The starting design was a nanobody against YtxJ, a bacillithiol system redox-active protein from Flavobacteriales.

Target sequence: MIWNDFKEEAQLNELIDRSSDEFICIFKHSARCNISTMVKSRLESSSDEKIQSQPIFLINVLKNRAISDQVASTFNLVHESPQLLVVKNRELIHHSAHTGITVEGLKQALTNNS

Starting nanobody: QVQLVESGGGLVQAGGSLRLSCAASGSDFRLYLMGWYRQAPGKQRDFLAVINSEGIPMYADSVKGRFTISRDNAKNTAYLQMNSLKVEDTAVYYCAAIDKRDSEFKYWGQGTQVTVSS

In silico complex, binder last:
């Protein structure tokens, strides 16, 4: 699993620009939340090569709530934690939260070449 | 805000089954994930299962395959079906309502005792 820190507001515009060439995955995480930790482990335990090779940009919502709120306002999406977003061609193409964050849901989003 | 009342606890022989219910009132049920936890004497409260408002569940490894969480949004009720019960499942079982936006806030029921005899 390739986790990257998303800890500065300027990163959002960079990631959206990069989404023209690649899928951008954003994961909102709280280490104090049992559901968030279980979901993170669910993704890490996947044997799917596409999932394991996909960089995921992790927002620590305990430290960087402002970045989480920036992401929410940018994509007109209610903040939840944990939450997974997939961006391609500057558009939000998938979002899920809590127990709805699944390996299969992420895999399907990454295979959809809209 | 949300009030939770567990029921269905009791004494059961090992290998048996029991179904717990958790009735919610005082708030919109669909704002919450519903969870089940348990606490044995002298131990910390352990997570068992959680289910989102759309019915997608997640389980602790210790109970996967034996316990099934469900919810009925029309009845404002969550359930825990417990099969193949073991003596180590003996505990007070707690229902929790978990806020979708701020998942560290939980509302708890009073608990219901489950006792599994050998």
């Amino acid at each position: 699993m390739i986790w990257n820190d998303f800890k500065e507001e300027a990163q959002l515009n960079e990631l959206i620009d990069r989404s023209s060439d690649e899928f951008i995955c954003i994961f909102k995480h709280s280490a104090r939340c049992n559901i968030s930790t279980m979901v993170k482990s669910r993704l890490e335990s996947s044997s799917d090569e596409k999932i394991q090779s996909q960089p995921i940009f992790l927002i620590n919502v305990l430290k960087n709530r402002a970045i989480s709120d920036q992401v929410a306002s940018t994509f007109n999406l209610v903040h939840e934690s944990p939450q997974l977003l997939v961006v391609k061609n500057r558009e939000l193409i998938h979002h899920s939260a809590h127990t709805g964050i699944t390996v299969e849901g992420l895999k399907q989003a990454l295979t959809n070449n809209s | 805000q949300v009030q939770l009342v567990e029921s269905g606890g009791g004494l059961v022989q090992a290998g048996g089954s029991l179904r717990l219910s958790c009735a919610a009132s005082g708030s919109d049920f669909r704002l919450y994930l519903m969870g089940w936890y348990r606490q044995a004497p002298g131990k910390q409260r352990d997570f068992l299962a959680v289910i989102n408002s759309e019915g997608i569940p997640m389980y602790a490894d210790s109970v996967k395959g034996r316990f099934t969480i469900s919810r009925d949004n029309a009845k404002n009720t969550a359930y825990l079906q417990m099969n193949s019960l073991k003596v180590e499942d003996t505990a007070v079982y707690y229902c929790a309502a978990i806020d979708k936006r701020d998942s560290e806030f939980k509302y708890w029921g009073q608990g219901t005792q489950v006792t599994v005899s050998s």

Numbering runs sequentially along each chain, not by an antibody scheme. The binder's Val50 and Ile98 lay against target Ile35, and its Phe47 and Met58 against Met38 on the same helix. CDR2 residues Asn52, Ile56 and Met58 gathered around target Thr99. Binder Leu33 and Lys100 met target His98, while binder Ser103 hydrogen-bonded to the backbone of target Ser81. All structures and binding outcomes here are computed predictions, not measurements.

## Candidate 1: V50A

V50A shortened a CDR2 valine that rested on target Ile35. Predicted binding was stronger, and this became the baseline. Ala50 still touched Ile35, now joined by binder Leu33, and framework Tyr37 hydrogen-bonded to target Asn34, although the Ile98 contact and Ser103's bond to Ser81 were lost. The smaller side chain probably let the target helix settle closer.

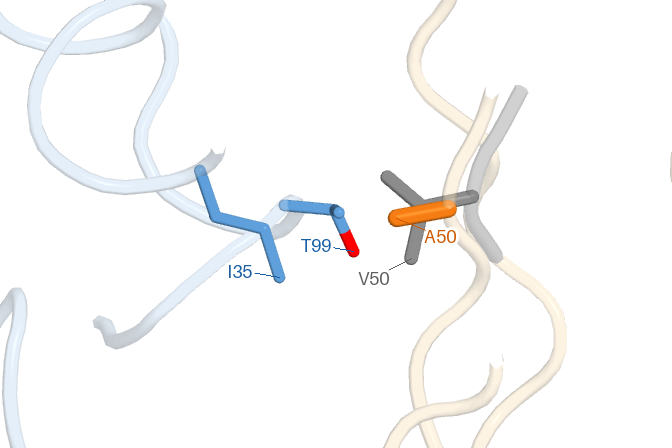
V50A beside target Ile35 and Thr99, with the old side chain gray, the new one orange and target residues blue. The close-ups each come from a single predicted structure, whose polar contacts are dashed; the text follows the consensus of the predictions, so the two can differ.

## Candidate 2: D102Y+S103A+E104M

In CDR3, Asp102 grazed target Ser81, Ser103 now made a backbone hydrogen bond to target Ser30, and Glu104 lay against target Arg32. The candidate was predicted to bind worse. Tyr102 reached target Val61, Arg65 and His79, Met104 added target Cys33 and Leu62, and Ala103 bonded to Ser81 instead. These gains may not have repaid lost packing on target Asn34, Ile35 and Val78.

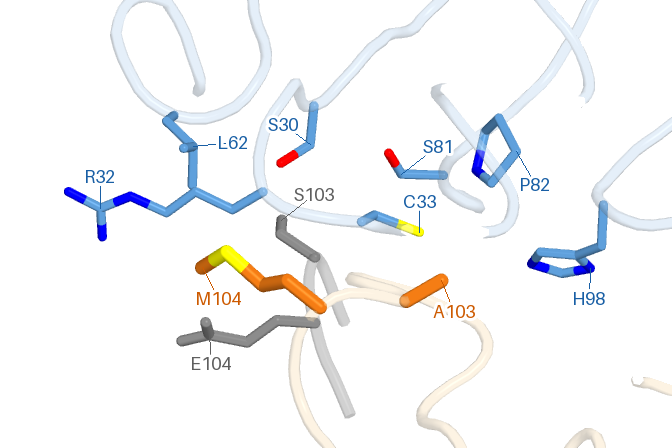
S103A+E104M near target Ser30, Arg32, Cys33, Leu62 and Ser81.

## Candidate 3: D102P

D102P replaced only the aspartate that skimmed target Ser81. Predicted binding was far weaker. Pro102 found no stable partner, binder Ser103 lost its bond to target Ser30, and binder Tyr37 left target Asn34. Proline's rigid backbone may have distorted CDR3.

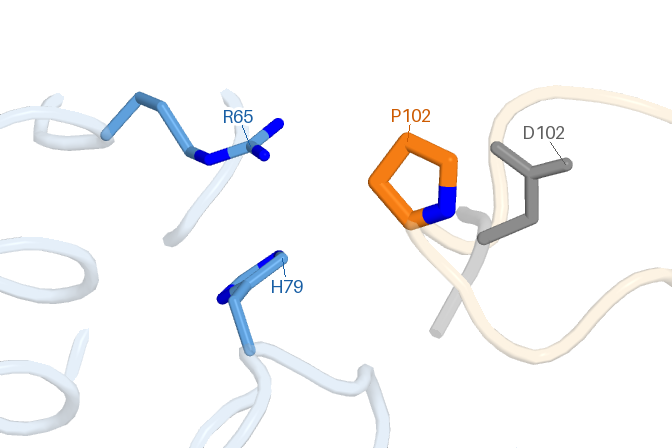
D102P near target Arg65 and His79, with the old binder laid onto the new pose.

## Candidate 4: I56M+M58E+K100N

Binder Ile56 held target Thr99, Met58 covered target Ile35, Met38, Val39 and Thr99, and Lys100 engaged target His98. Together the edits were predicted to weaken binding greatly. No reliable pose emerged, so new contacts could not be read. Placing a charge against that largely hydrophobic patch is one plausible cause.

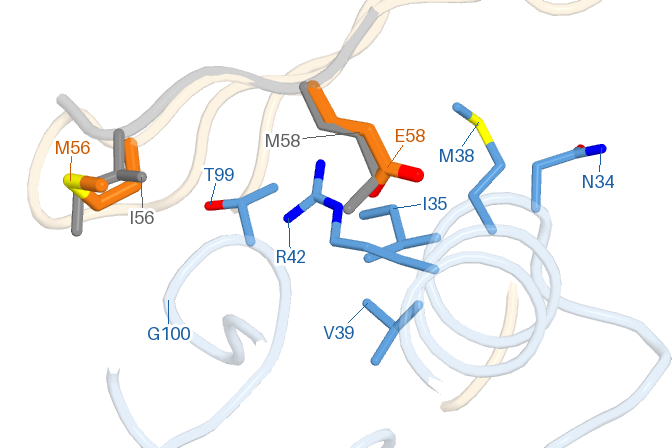
I56M+M58E laid onto the earlier design's pose, near target Ile35, Met38, Val39 and Thr99.

## Candidate 5: K100A+S103T+E104D

The original CDR3 residues contacted target His98, Ser30 and Arg32, respectively. This combination was predicted to bind far worse. Ala100 kept the backbone bond to His98 but not the packing, while Thr103 and Asp104 only brushed the target. The loop seemed to loosen, though no single edit could be blamed.

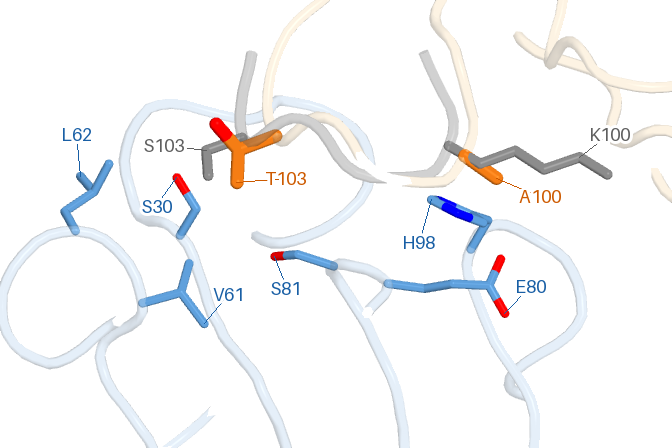
K100A+S103T with target Ser30, Ser81 and His98.

## Candidate 6: N52I

N52I removed the CDR2 amide that hydrogen-bonded to target Thr99. Predicted binding became much weaker. Ile52 leaned on target His98 instead, and CDR3 lost its bond to target Ser30 and its packing on Arg32. An isoleucine side chain cannot hydrogen-bond, so this site probably needs a polar partner for Thr99.

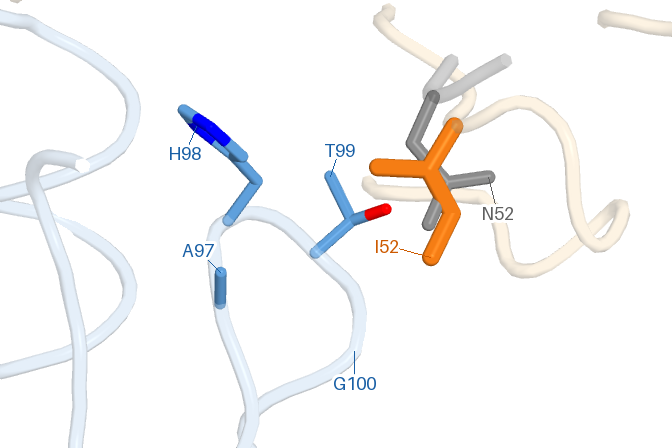
N52I beside target His98, Thr99 and Gly100.

## Candidate 7: S103W

S103W put tryptophan where the binder's serine bonded through its backbone to target Ser30. The edit was predicted to weaken binding sharply. Trp103 lay against target Arg32, Cys33 and Leu62, but the Ser30 bond vanished, as did packing by binder Leu33, Tyr37 and Phe105 on the target helix. The bulky ring likely displaced its neighbours.

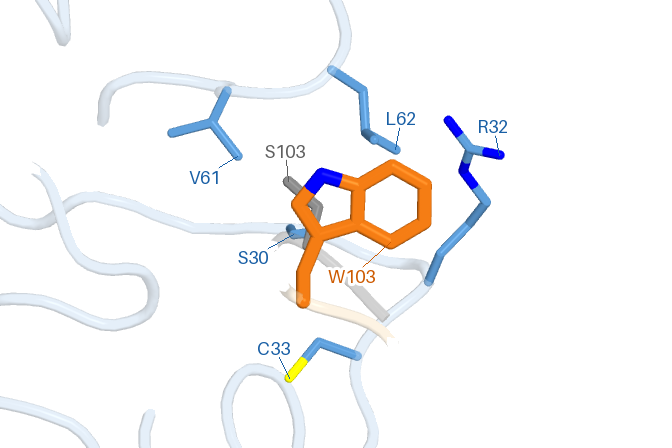
S103W among target Ser30, Arg32, Cys33 and Leu62.

## Candidate 8: A50V+S103T+E104D

Binder Ala50, Ser103 and Glu104 contacted target Ile35, Ser30 and Arg32, respectively. With these edits, predicted binding was weaker. Asp104 formed a salt bridge with Arg32, and Thr103 traded the Ser30 bond for target Cys33 and Ile35. Val50 still touched Ile35, but the binder's Leu33 and Tyr37 contacts gained with alanine disappeared, suggesting that valine again held the helix away.

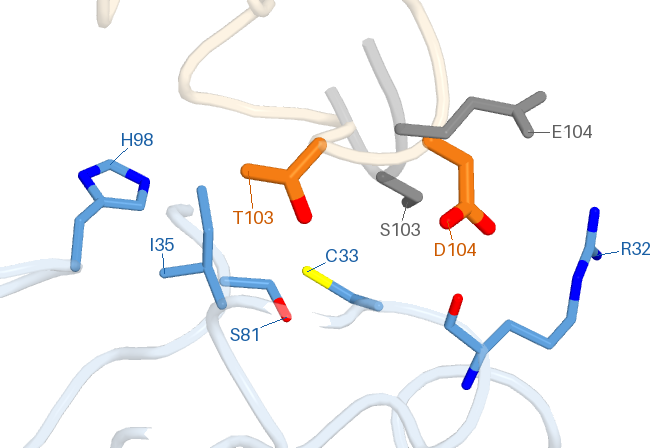
S103T+E104D near target Arg32, Cys33 and Ile35, with the old binder laid onto the new pose.

## Candidate 9: M58L+Y59E+S103T

Binder Met58 spanned target Ile35, Met38, Val39 and Thr99, Tyr59 hardly reached target Met38, and Ser103 bonded to target Ser30. The candidate was predicted to bind better and became the baseline, carrying these edits forward with V50A.

Leu58 kept those partners except Val39, and Glu59 made a backbone hydrogen bond to target Arg42. Thr103 retained the Ser30 bond, nestled against target Ser30 and Leu62, and paired backbones with target Cys33. The added hydrogen bonds may have secured the interface. Credit belongs to the set, particularly as S103T had also appeared in less successful combinations.

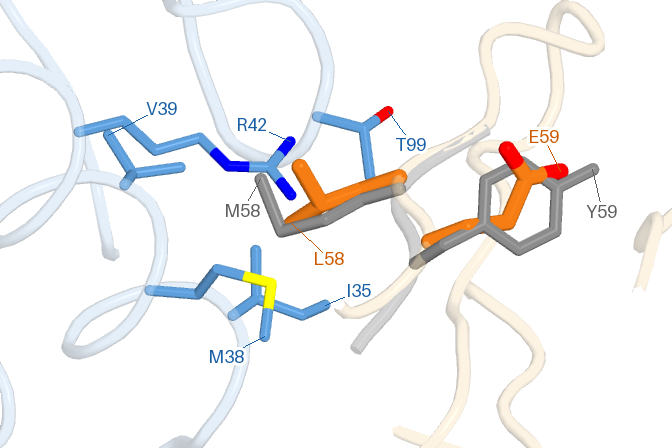
M58L+Y59E against target Ile35, Met38, Arg42 and Thr99.

## Candidate 10: L33E

L33E put a charge on the CDR1 position bridging target Ile35 and His98. It was predicted to weaken binding. Glu33 kept only His98, and binder Thr103 lost its backbone pairing with target Cys33. A carboxylate is probably a poor neighbour for the hydrophobic Ile35.

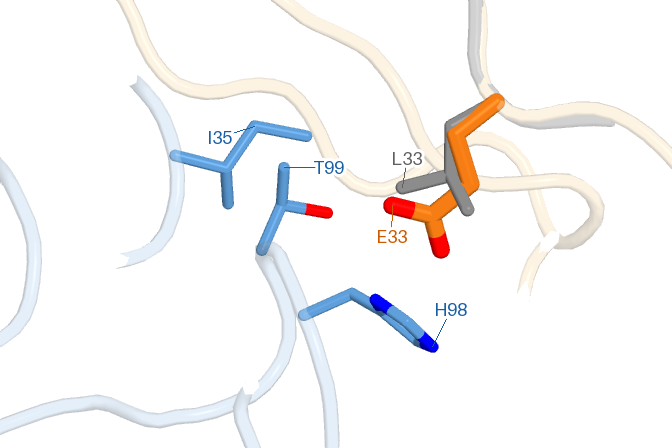
L33E with target Ile35, His98 and Thr99.

## Candidate 11: I51L+I56V+D102T

Binder Ile56 sat on target Thr99 and Gly100, whereas Ile51 and Asp102 had only glancing contacts. Predicted binding was much weaker. Leu51 and Val56 preserved their predecessors' contacts and Thr102 had no lasting partner, yet binder Tyr37 and Leu33 left target Asn34 and Ile35. The local contacts did not explain so large a loss.

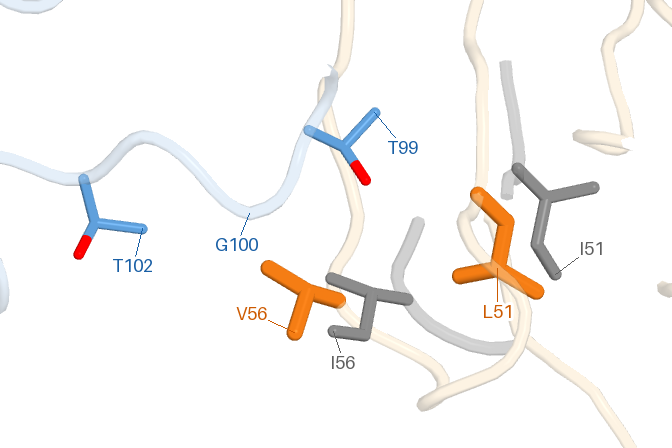
I51L+I56V near target Thr99 and Gly100.

## Candidate 12: L58M+K100R+F105L

Binder Leu58 covered target Ile35, Met38 and Thr99, Lys100 bonded to target His98, and Phe105 touched Ile35. The result was predicted to bind worse. Arg100 added a salt bridge to target Glu80, but binder Met58, Leu105 and Leu33 all lacked packing on Ile35, and Tyr37 left target Asn34. Uncovering the helix apparently outweighed the new charge pair.

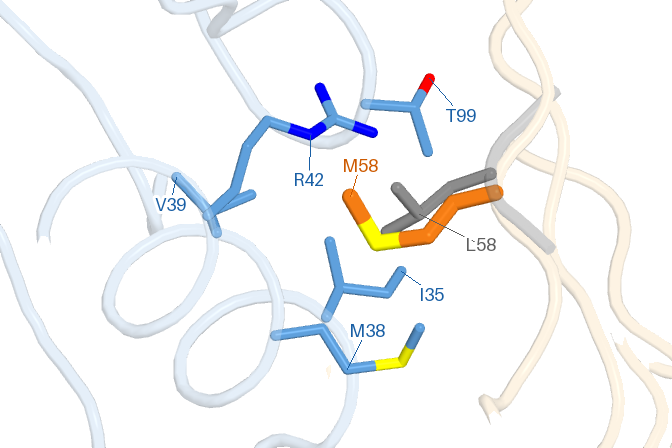
L58M beside target Ile35, Met38, Val39 and Thr99.

## Candidate 13: K100R+E104D+F105L

Here binder Leu58 stayed, and the edits fell on CDR3 residues touching target His98, Arg32 and Ile35. Again predicted binding was weaker. Arg100 and Asp104 formed salt bridges with target Glu80 and Arg32, but Leu105 lost hold, and the same Leu33 and Tyr37 contacts disappeared. Removing the phenyl ring is a plausible shared cause, although F105L was never separated from K100R.

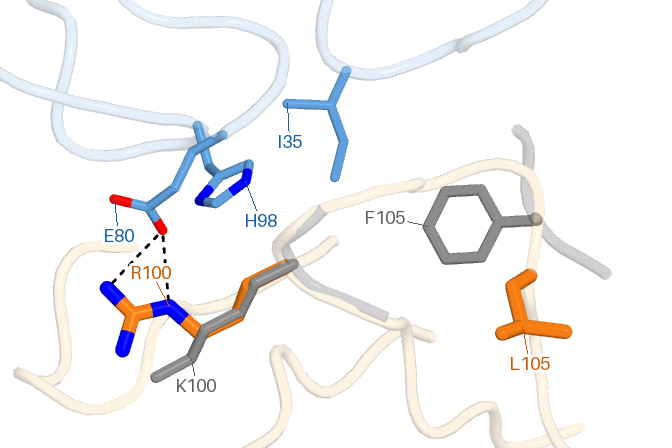
K100R+F105L with target Ile35, Glu80 and His98.

## Candidate 14: K100S

K100S shortened the CDR3 lysine whose backbone bonded to target His98. The serine version was predicted to bind worse. That bond survived and nothing else shifted, so the contacts offered no explanation. Lysine's charge might have helped through longer-range attraction to target Glu80.

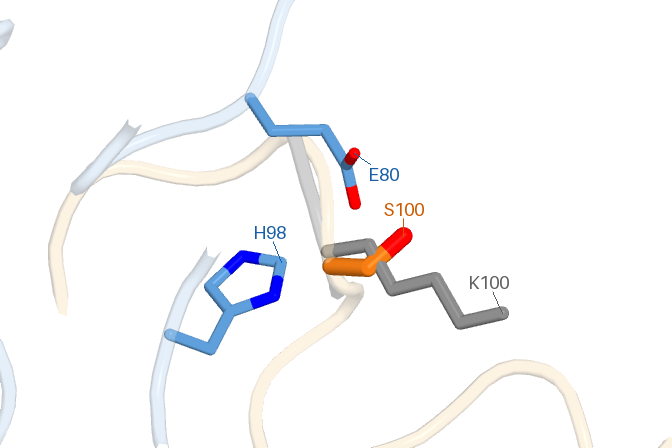
K100S near target Glu80 and His98.

## Candidate 15: P57L+K100T+R101Q

Binder Pro57 skimmed target Thr99, Lys100 bonded to target His98, and Arg101 lay across target Val78 and His79, with a backbone bond to the latter. These edits were predicted to weaken binding substantially. Thr100 and Gln101 made only faint contact. Leu57's backbone bonded to target Arg42, which lost its bond to binder Glu59 and its salt bridge to framework Asp61. Either loop could have caused the decline.

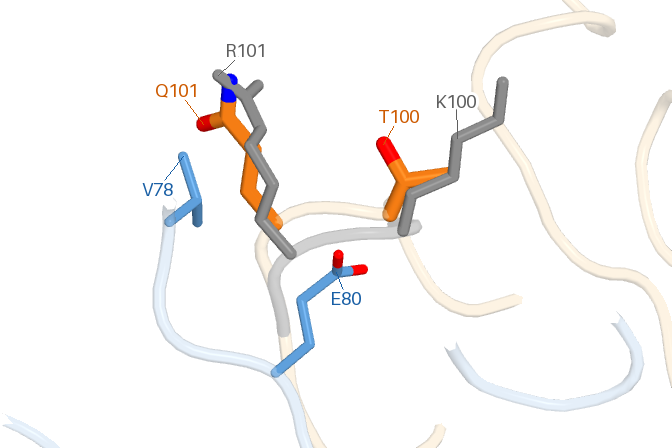
K100T+R101Q near target Val78 and Glu80, with the old binder laid onto the new pose.

## Candidate 16: P57G+R101Y+D102N

Of these binder residues, only Arg101 was firmly engaged, on target Val78 and His79. Far weaker binding was predicted. Tyr101 kept just Val78, and Asn102 remained peripheral. Gly57 took over from Glu59 in bonding to target Arg42, while binder Leu33 and Leu58 left target Ile35. Replacing proline may have rearranged CDR2, compounding the loss at His79.

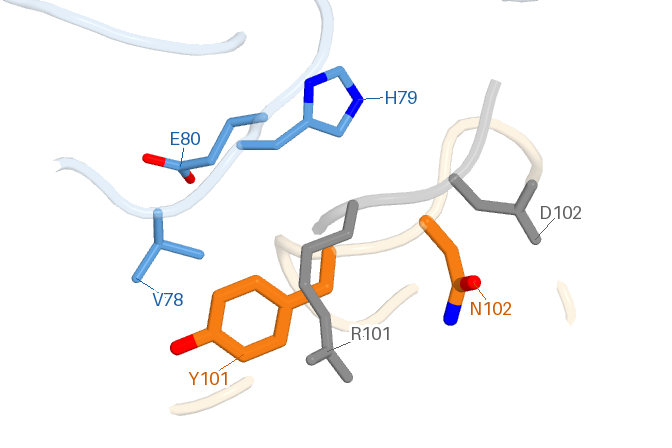
R101Y+D102N beside target Val78, His79 and Glu80.

## Candidate 17: T103Y

T103Y replaced the CDR3 threonine fitted against target Ser30, Cys33 and Leu62. The candidate was predicted to bind much worse. Tyr103 touched target Cys33, Ile35 and Ser81 but gave up the backbone bonds, and binder Leu33 and Tyr37 came off the helix. As with tryptophan, an aromatic ring seemed too large here.

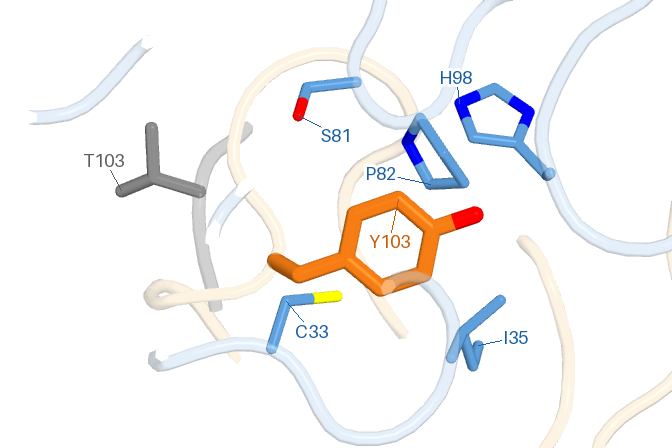
T103Y near target Cys33, Ile35 and Ser81, with the old binder laid onto the new pose.

## Candidate 18: I56D+L58I+D102N

Binder Ile56 rested on target Thr99 and Gly100, Leu58 covered target Ile35, Met38 and Thr99, and Asp102 grazed target Ser81. Predicted binding was far weaker. Asp56 kept its backbone bond to Thr99 without packing there, and Ile58 shifted from Ile35 toward target Val39 and Arg42. Arg42 exchanged binder Glu59 and Asp61 for Pro57. Lost hydrophobic packing probably contributed, despite a new salt bridge from binder Glu104 to target Arg32.

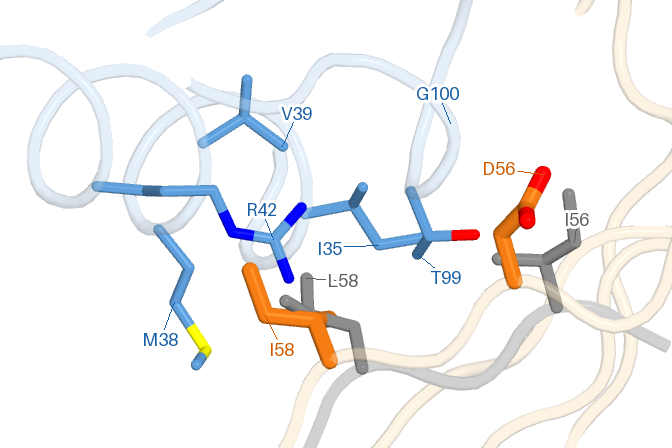
I56D+L58I with target Ile35, Met38, Arg42, Thr99 and Gly100.

## The resulting design and what YtxJ favors

Candidate 9, carrying V50A+M58L+Y59E+S103T, was the best overall. It had a confidently modelled interface and was predicted to bind far better than the start.

Its sequence: QVQLVESGGGLVQAGGSLRLSCAASGSDFRLYLMGWYRQAPGKQRDFLAAINSEGIPLEADSVKGRFTISRDNAKNTAYLQMNSLKVEDTAVYYCAAIDKRDTEFKYWGQGTQVTVSS

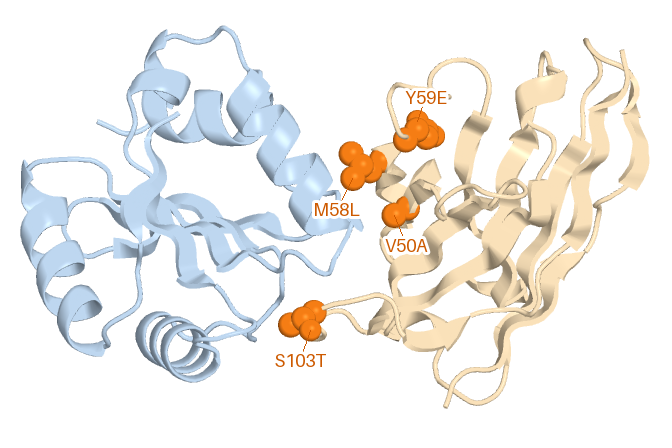
The whole final complex, with the target pale blue, the binder pale orange and side chains that differ from the start as orange spheres.

The predictions favored hydrophobic cover for target Ile35 and Met38, supplied by binder Leu33, Phe47, Leu58, Phe105 and a small Ala50, with Tyr37 bonding to target Asn34. Around this patch, they favored a polar Asn52 and a hydrophobic Ile56 at target Thr99, and Glu59 with Asp61 at target Arg42. In CDR3, the preferred set was Lys100 at target His98, Arg101 across target Val78 and His79, Glu104 at target Arg32, and a compact Thr103 whose backbone could reach target Ser30 and Cys33.

Single edits argued against valine at binder position 50, an acid at 33, isoleucine at 52, serine at 100, proline at 102 and large aromatics at 103. The other preferences rested on combined edits or modelled contacts and were less certain. Above all, the predictions favored keeping target Asn34 and Ile35 covered, since candidates that gained outlying salt bridges while loosening that patch fared worse.